Designing a minibinder for a Vibrio DUF3168 protein

Our target is a DUF3168 domain-containing protein from Vibrio.

Target sequence: MALTLVHDKFKALLDTTTGGSAYPVYIPRNASYPAYAFAQDALSRDIDSRLRVTSISTHSFTVFVAHEEYAQCHAAAQALLNKLDQHSDSDFALVLVEDCQDGFDPDMMVYTKTLTITMKHKEQ

Starting binder sequence: MSEEELKARARRRLEAELRRRGLDPSQARWYVDVAEDPDGELYAAAVAVLPGPLPRLFRARVPVDQ

Modelled complex:
């Protein structure tokens, strides 16, 4: 199993959660808002088990939320946080929203929220 | 052209743009990946988030978005 499988599973979770189709990395100029994008940050194995190999890996994703109005961007990010934080299912032992940071895209003139999301993926 | 070369091009495009604006690319947190647009065409995209009281998000892709 590779980073591609976790990537696809997270996209599916995100799309189900938002009811739409999140963009990989780049929100196009003609997007309808709220708009969502995601990127995979890193892969690491759980080393807190010390000298044990585990069948669970830790992955980090970043989700970008964008909207022309701050309040709507905030509401979209809050809805994501409410649904994703502490989520678990057959693919993910635990999903956590670690951080949510305000931002602004000066080229698109849109407000952003950048969510840092970690998860424990059940390896086969 | 490999996916890794596409990603490098997208990152270099955005780095050049940041420098043109007087910003330091080494200060940014970077996200780079390859994707397909709605027409099925392959592209690479980069996002750079510059730190600050209100972080600024910049982005670029290759091939260039219309």
């Amino acid at each position: 199993m590779a980073l591609t499988l976790v990537h696809d599973k997270f996209k599916a979770l995100l799309d189900t959660t938002t009811g739409g189709s999140a963009y990989p990395v780049y929100i196009p100029r003609n997007a309808s808002y709220p708009a969502y994008a995601f990127a995979q940050d890193a892969l690491s194995r759980d080393i807190d088990s010390r000298l044990r190999v585990t069948s669970i890996s830790t992955h980090s994703f970043t989700v970008f939320v964008a909207h022309e109005e701050y309040a709507q961007c905030h509401a979209a990010a809050q809805a994501l946080l409410n649904k994703l934080d502490q989520h678990s299912d057959s693919d993910f032992a635990l999903v956590l929203v670690e951080d949510c940071q305000d931002g602004f895209d000066p080229d698109m003139m849109v407000y952003t929220k950048t969510l840092t999301i970690t998860m424990k993926h059940k390896e086969q | 052209m490999s996916e890794e070369e596409l990603k490098a091009r997208a990152r270099r495009r955005l780095e050049a743009e940041l420098r043109r604006r007087g910003l330091d690319p080494s200060q940014a947190r970077w996200y780079v990946d390859v994707a397909e647009d709605p027409d099925g065409e392959l592209y690479a995209a980069a996002v750079a988030v510059l730190p600050g009281p209100l972080p600024r998000l910049f982005r670029a892709r290759v091939p260039v978005d219309q």

Every structure and binding effect we discuss is inferred by computation, not observed in an experiment.

We begin with two edits to the binder, Y31F and R56L. This variant's predicted binding far outperforms the starting design's. On the binder's first strand, Phe31 keeps the tyrosine's packing against target Thr62 and Phe64 but gives up Ala39 and Asp41, while binder Val47 loses target Val25. On the third strand, Leu56 settles against target Phe104, which the arginine only grazed. Both edits plausibly suit these aromatic patches by removing polar groups, though we cannot divide the credit. This becomes the template, the best design so far, on which we build.

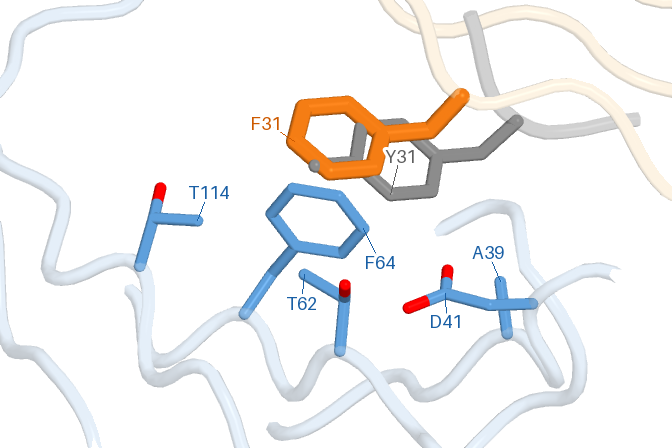
Y31F is shown with the old side chain in gray, the new one in orange, and target residues including Thr62 and Phe64 in blue. In every panel, a dashed line is a polar contact in that particular model; the discussion ignores those that don't recur across predictions.

The next step is R59P with R61F, and the predicted outcome is a large loss of binding. In the template's third strand, Arg59 forms a salt bridge with target Asp105, hydrogen-bonds to Tyr26 and the Ile27 backbone, and lies against Met108. Binder Arg61 also rests on target Tyr26. The variant cannot be placed reliably on the target. Proline offers none of those polar side-chain interactions and may also distort the strand.

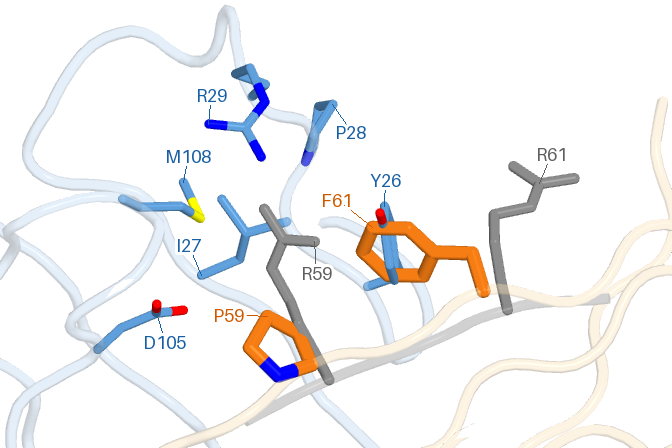
R59P and R61F are overlaid on the template's pose near target Tyr26, Ile27, Asp105 and Met108.

Introduced into the template, L56I and D65I are a major setback for modelled binding. Binder Leu56 had packed against target Phe104, while Asp65, in a binder loop, only brushed target Tyr26. Branching closer to the backbone may fit poorly at 56, but without a dependable bound structure we cannot say which edit matters.

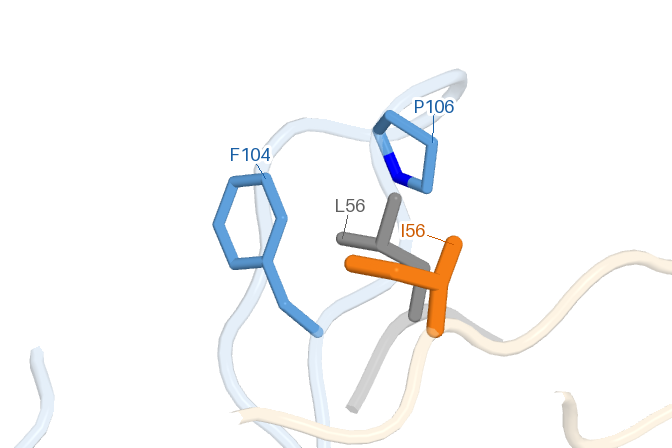
L56I appears beside target Phe104 and Pro106.

So here's the deal with the L54F and A60M variant: it is predicted to bind worse. Leu54, in the loop before the binder's third strand, sits against target Gly103 and Phe104. Phenylalanine finds no lasting contact there, and neighboring Pro55 loses its packing against target Gln101 and Gly103. Binder Met60 skims target Tyr26 just as alanine did, so I suspect the ring fits the loop poorly.

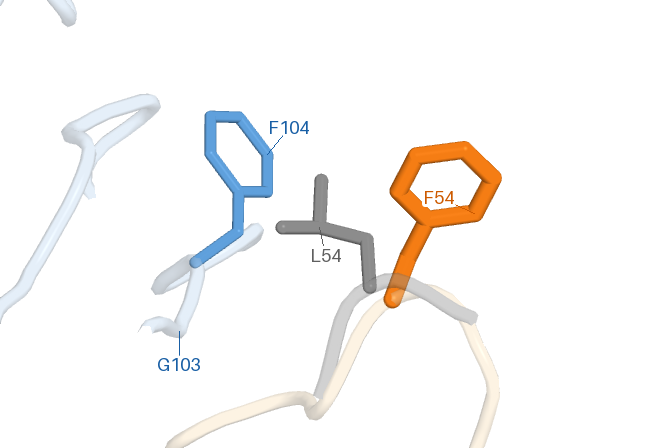
L54F is shown with target Gly103 and Phe104.

For binding to the target, R29H with L54I is computed to be strongly detrimental. The binder's first-strand Arg29 had hydrogen-bonded to target Gln101, and its Leu54 had covered target Gly103 and Phe104. No trustworthy complex emerges. Histidine may lack the reach, or isoleucine the shape, to maintain those contacts.

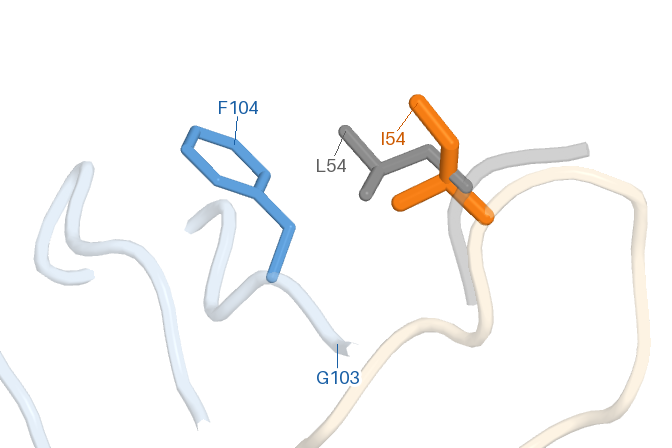
L54I is drawn next to target Gly103 and Phe104.

Now E36S and V47A on the target: a probable impairment, by prediction. Neither glutamate nor serine at binder position 36 holds a steady contact. On the second strand, Ala47 still meets target Phe64, as valine did, but binder Leu57 loses target Thr112. Trimming the valine may loosen the surrounding hydrophobic cluster.

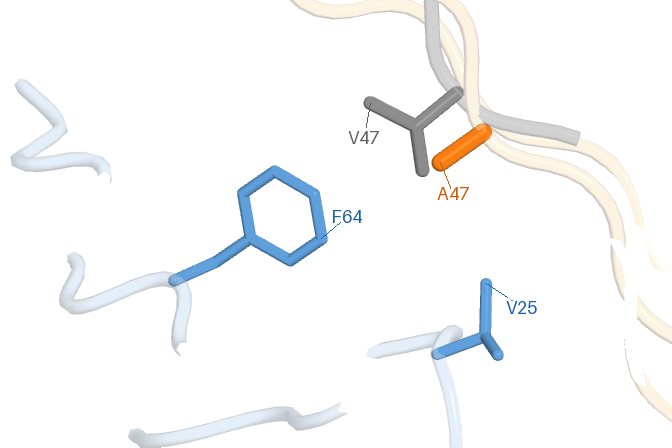
V47A appears with target Val25 and Phe64.

With R21H and F31L, modelled binding falls far below the template's. Arg21, on the binder's helix, had formed a salt bridge with target Asp107, and binder Phe31 had rested on target Thr62 and Phe64. The variant's placement is uncertain. A shorter, mostly neutral histidine would struggle to keep that bridge, although the leucine may contribute too.

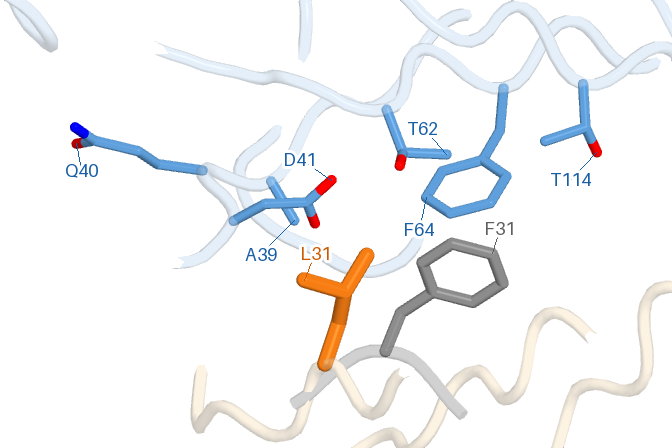
F31L is shown among target residues including Asp41, Thr62 and Phe64.

The expected outcome of L56I with R59A is a large loss of binding, and no reliable complex is found. Alanine cannot reproduce binder Arg59's bonds to target Tyr26, Ile27 and Asp105, and isoleucine reshapes the side chain facing target Phe104. Both positions have now changed twice in losing variants, but never alone.

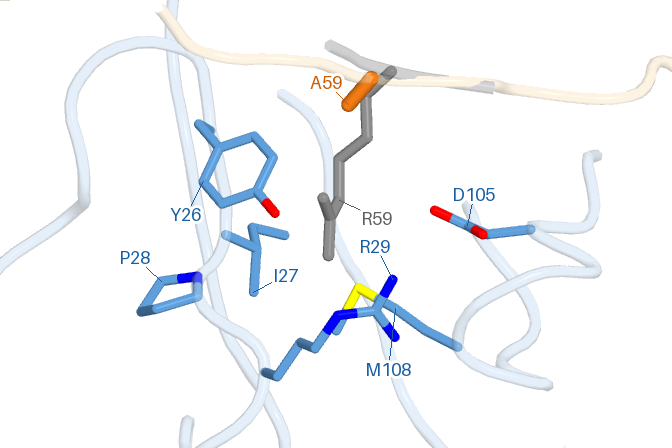
R59A is drawn near target Tyr26, Ile27, Asp105 and Met108.

Introduced into the binder's second strand, Y43F and V49I are a predicted improvement. Val49 hardly reached target Gln101, whereas the larger Ile49 packs against target Thr114. Binder Phe43 gives up tyrosine's hydrogen bond to the backbone of target Pro24 and only grazes Pro24 and Tyr26. The new packing may outweigh that lost bond. We carry both edits forward in the template.

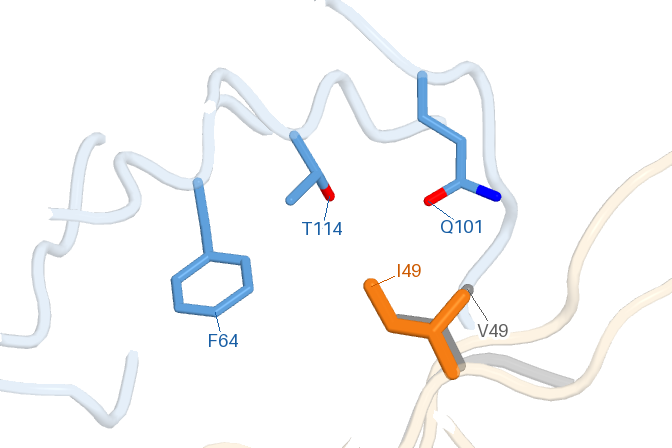
V49I appears with target Phe64, Gln101 and Thr114.

Here's the deal with F31M and E36S: this variant is expected to bind about the same. Binder Met31 keeps target Thr62 and Phe64 while dropping Asp41, and position 36 brushes target Pro24 before and after. This suggests that position 31 can do its hydrophobic job without a ring. The template stays as it is.

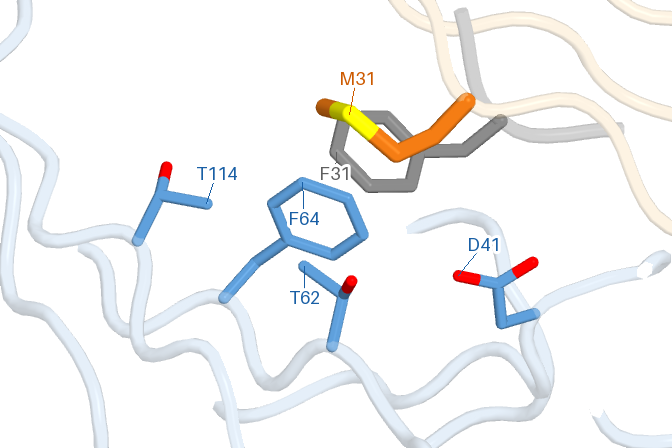
F31M is shown beside target Asp41, Thr62 and Phe64.

For predicted binding, F31K with F43W is severely detrimental, leaving no convincing bound arrangement. Lysine would bring a charge to the spot where binder Phe31 packs against target Thr62 and Phe64, which is probably costly even with target Asp41 nearby. Tryptophan adds bulk near target Pro24 and Tyr26, and may share the blame.

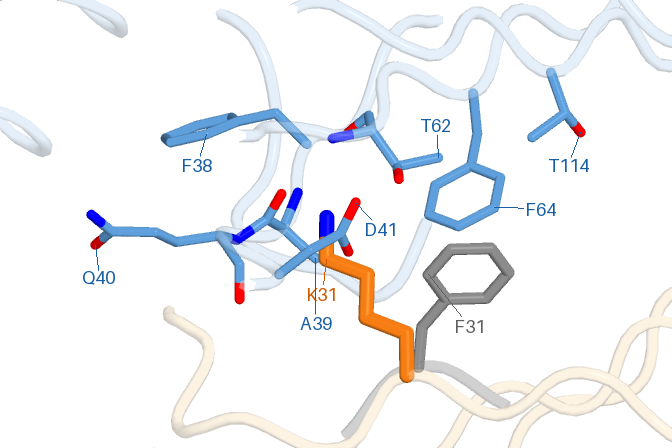
F31K is overlaid on the template's pose near target Asp41, Thr62 and Phe64.

R29T and E36M on the target: a probable impairment, and computed to be a large one. In this template, binder Arg29 hydrogen-bonds to target Gln101 and Thr116, but threonine makes no stable contact. Binder Met36 merely skims target Pro24, like the glutamate before it. Losing the long hydrogen-bond donor is the likelier cause.

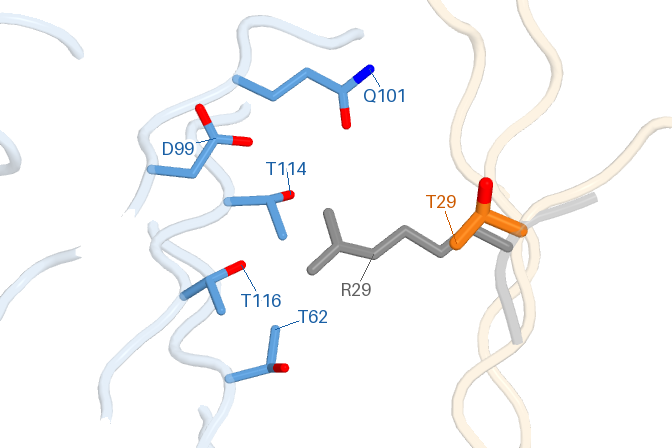
The binder's R29T edit is drawn with target Asp99, Gln101 and Thr116.

The F31V and E36Y variant's modelled binding outperforms the template's. Binder Val31 retains target Thr62 and Phe64 and releases Asp41, while Tyr36, like glutamate, only grazes target Pro24. Between them, binder Asp33 gains packing against target Ala39. Valine is compact and favors strands, so it may help this strand settle, though the step does not isolate it. Both edits join the template.

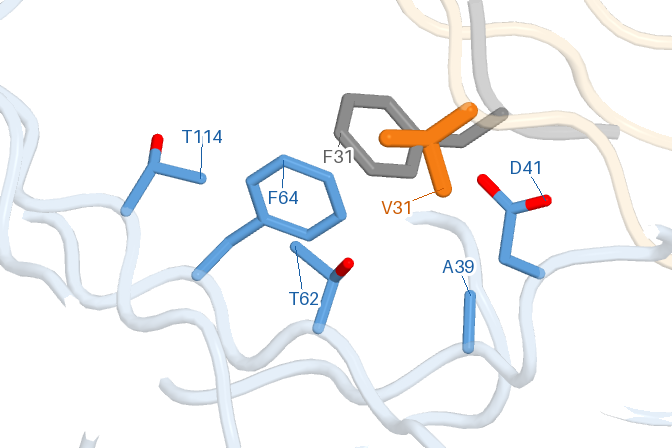
F31V appears among target Ala39, Asp41, Thr62 and Phe64.

The computed outcome of A45G with R61P is a loss of binding. Ala45, on the binder's second strand, nestles against target Val25 and Tyr26, which glycine scarcely reaches. Binder Pro61 still meets target Tyr26, and binder Phe43 gains target Val25, but binder Arg59 loses its bridge to target Asp105 and its packing on Met108. The missing methyl group and a proline in the strand could each be responsible.

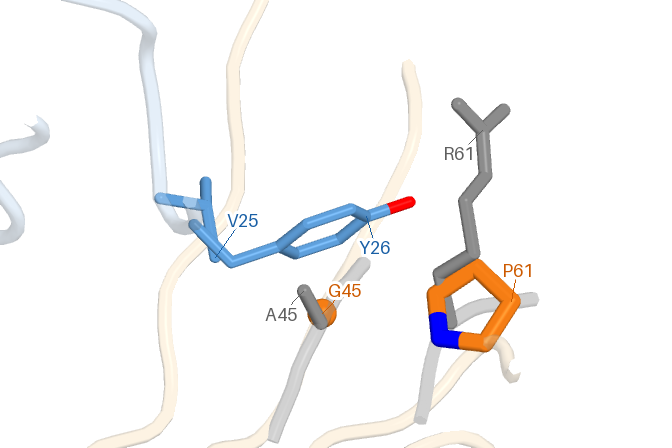
A45G and R61P are shown with target Val25 and Tyr26.

Introduced together, A45H and L57A are a severe setback for predicted binding, with no dependable docked structure. Leu57, on the binder's third strand, had packed against target Phe64, Asp105 and Thr112 while pairing its backbone with Phe104. Alanine would probably leave a hollow there, and histidine may crowd target Val25 and Tyr26.

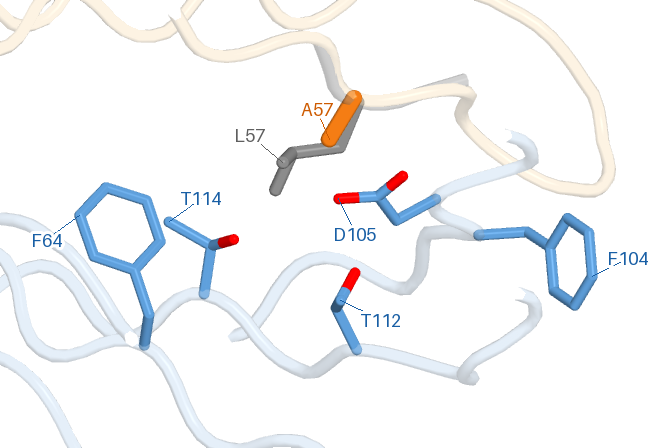
L57A is overlaid on the template's pose beside target Phe64, Phe104, Asp105 and Thr112.

So what about R29K with V47A? It is predicted to bind worse. Binder Lys29 keeps the hydrogen bond to target Thr116 but loses Gln101, suggesting that charge alone does not replace arginine's forked tip. Binder Ala47 still touches target Phe64, yet binder Leu57 and Arg59 lose packing on target Asp105 and Met108, respectively. Leu57 has now lost a contact in both V47A variants.

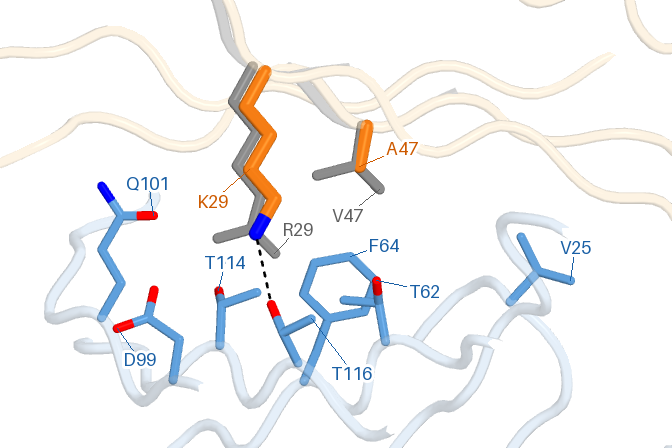
R29K and V47A are drawn near target Phe64, Gln101 and Thr116.

For binding, V32W with I49S is modelled as strongly detrimental, and the binder's position is unresolved. Serine removes the hydrophobic bulk that binder Ile49 set against target Thr114. Val32, on the first strand, had only brushed target Gln40, so the contacts say little about the tryptophan's role.

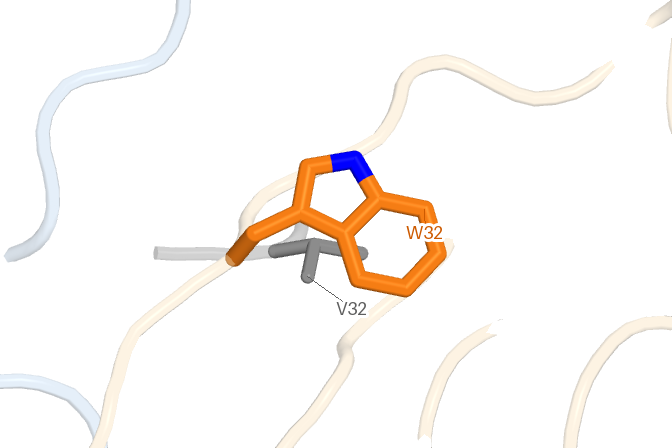
V32W is shown with no target residue close enough to draw.

R21Q and A45L on the target: a probable impairment, predicted to be severe. Glutamine lacks the charge that paired binder Arg21 with target Asp107, and leucine may overfill the space where binder Ala45 meets target Val25 and Tyr26. With no reliable complex to inspect, both explanations remain inferences.

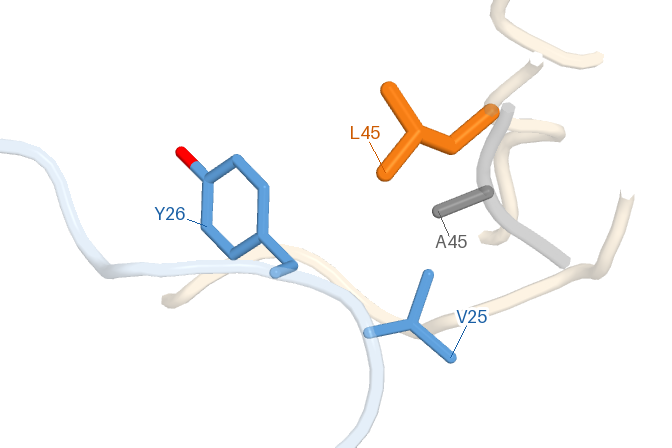
A45L appears beside target Val25 and Tyr26.

The W30K and I49L variant's predicted binding falls far short of the template's, again without a credible placement. Leucine reshapes the side chain that packed against target Thr114. Binder Trp30 had no persistent target contact, so any harm from lysine there may come through the binder's own fold.

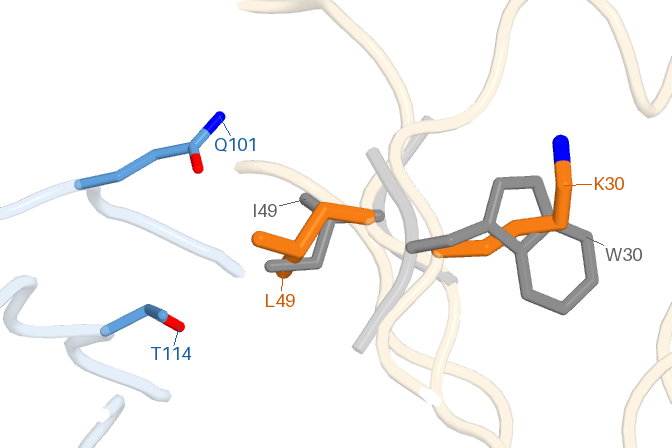
I49L and W30K are overlaid on the template's pose near target Gln101 and Thr114.

Our best design is therefore the template from the F31V and E36Y step. Relative to the start it carries Y31V, E36Y, Y43F, V49I and R56L, and it is predicted to bind far better, with a confidently modelled interface.

Final binder sequence: MSEEELKARARRRLEAELRRRGLDPSQARWVVDVAYDPDGELFAAAVAILPGPLPLLFRARVPVDQ

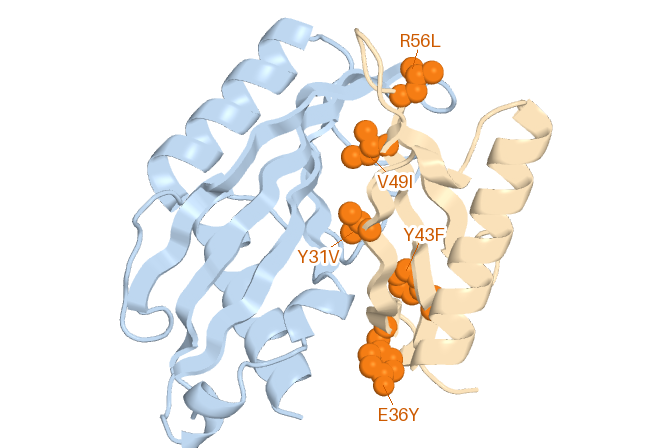
The whole final complex shows the target in pale blue and the binder in pale orange, with side chains that differ from the start as orange spheres.

So what does this target want? Remembering that the edits always came in pairs, the predictions favor a sheet with a closely fitted hydrophobic center. Binder Val31, Val47 and Leu57 gather around target Phe64, and binder Ile49 reaches target Thr114. Position 31 accepts valine, phenylalanine or methionine, while position 45 does best with alanine against target Val25 and Tyr26. Leucines at binder positions 54 and 56 cover target Phe104, whose backbone pairs with binder Pro55 and Leu57.

Around that center, the predictions favor three binder arginines: Arg21 for target Asp107, Arg29 for target Gln101 and Thr116, and Arg59 for target Asp105 and the Tyr26 loop. They argue against shortening those arginines, putting lysine at 30 or 31, resizing Ala45, trimming Val47 or Leu57, or placing proline in the third strand. Even swaps between leucine and isoleucine at 49, 54 and 56 deserve caution, since they appear only in variants predicted to bind much worse.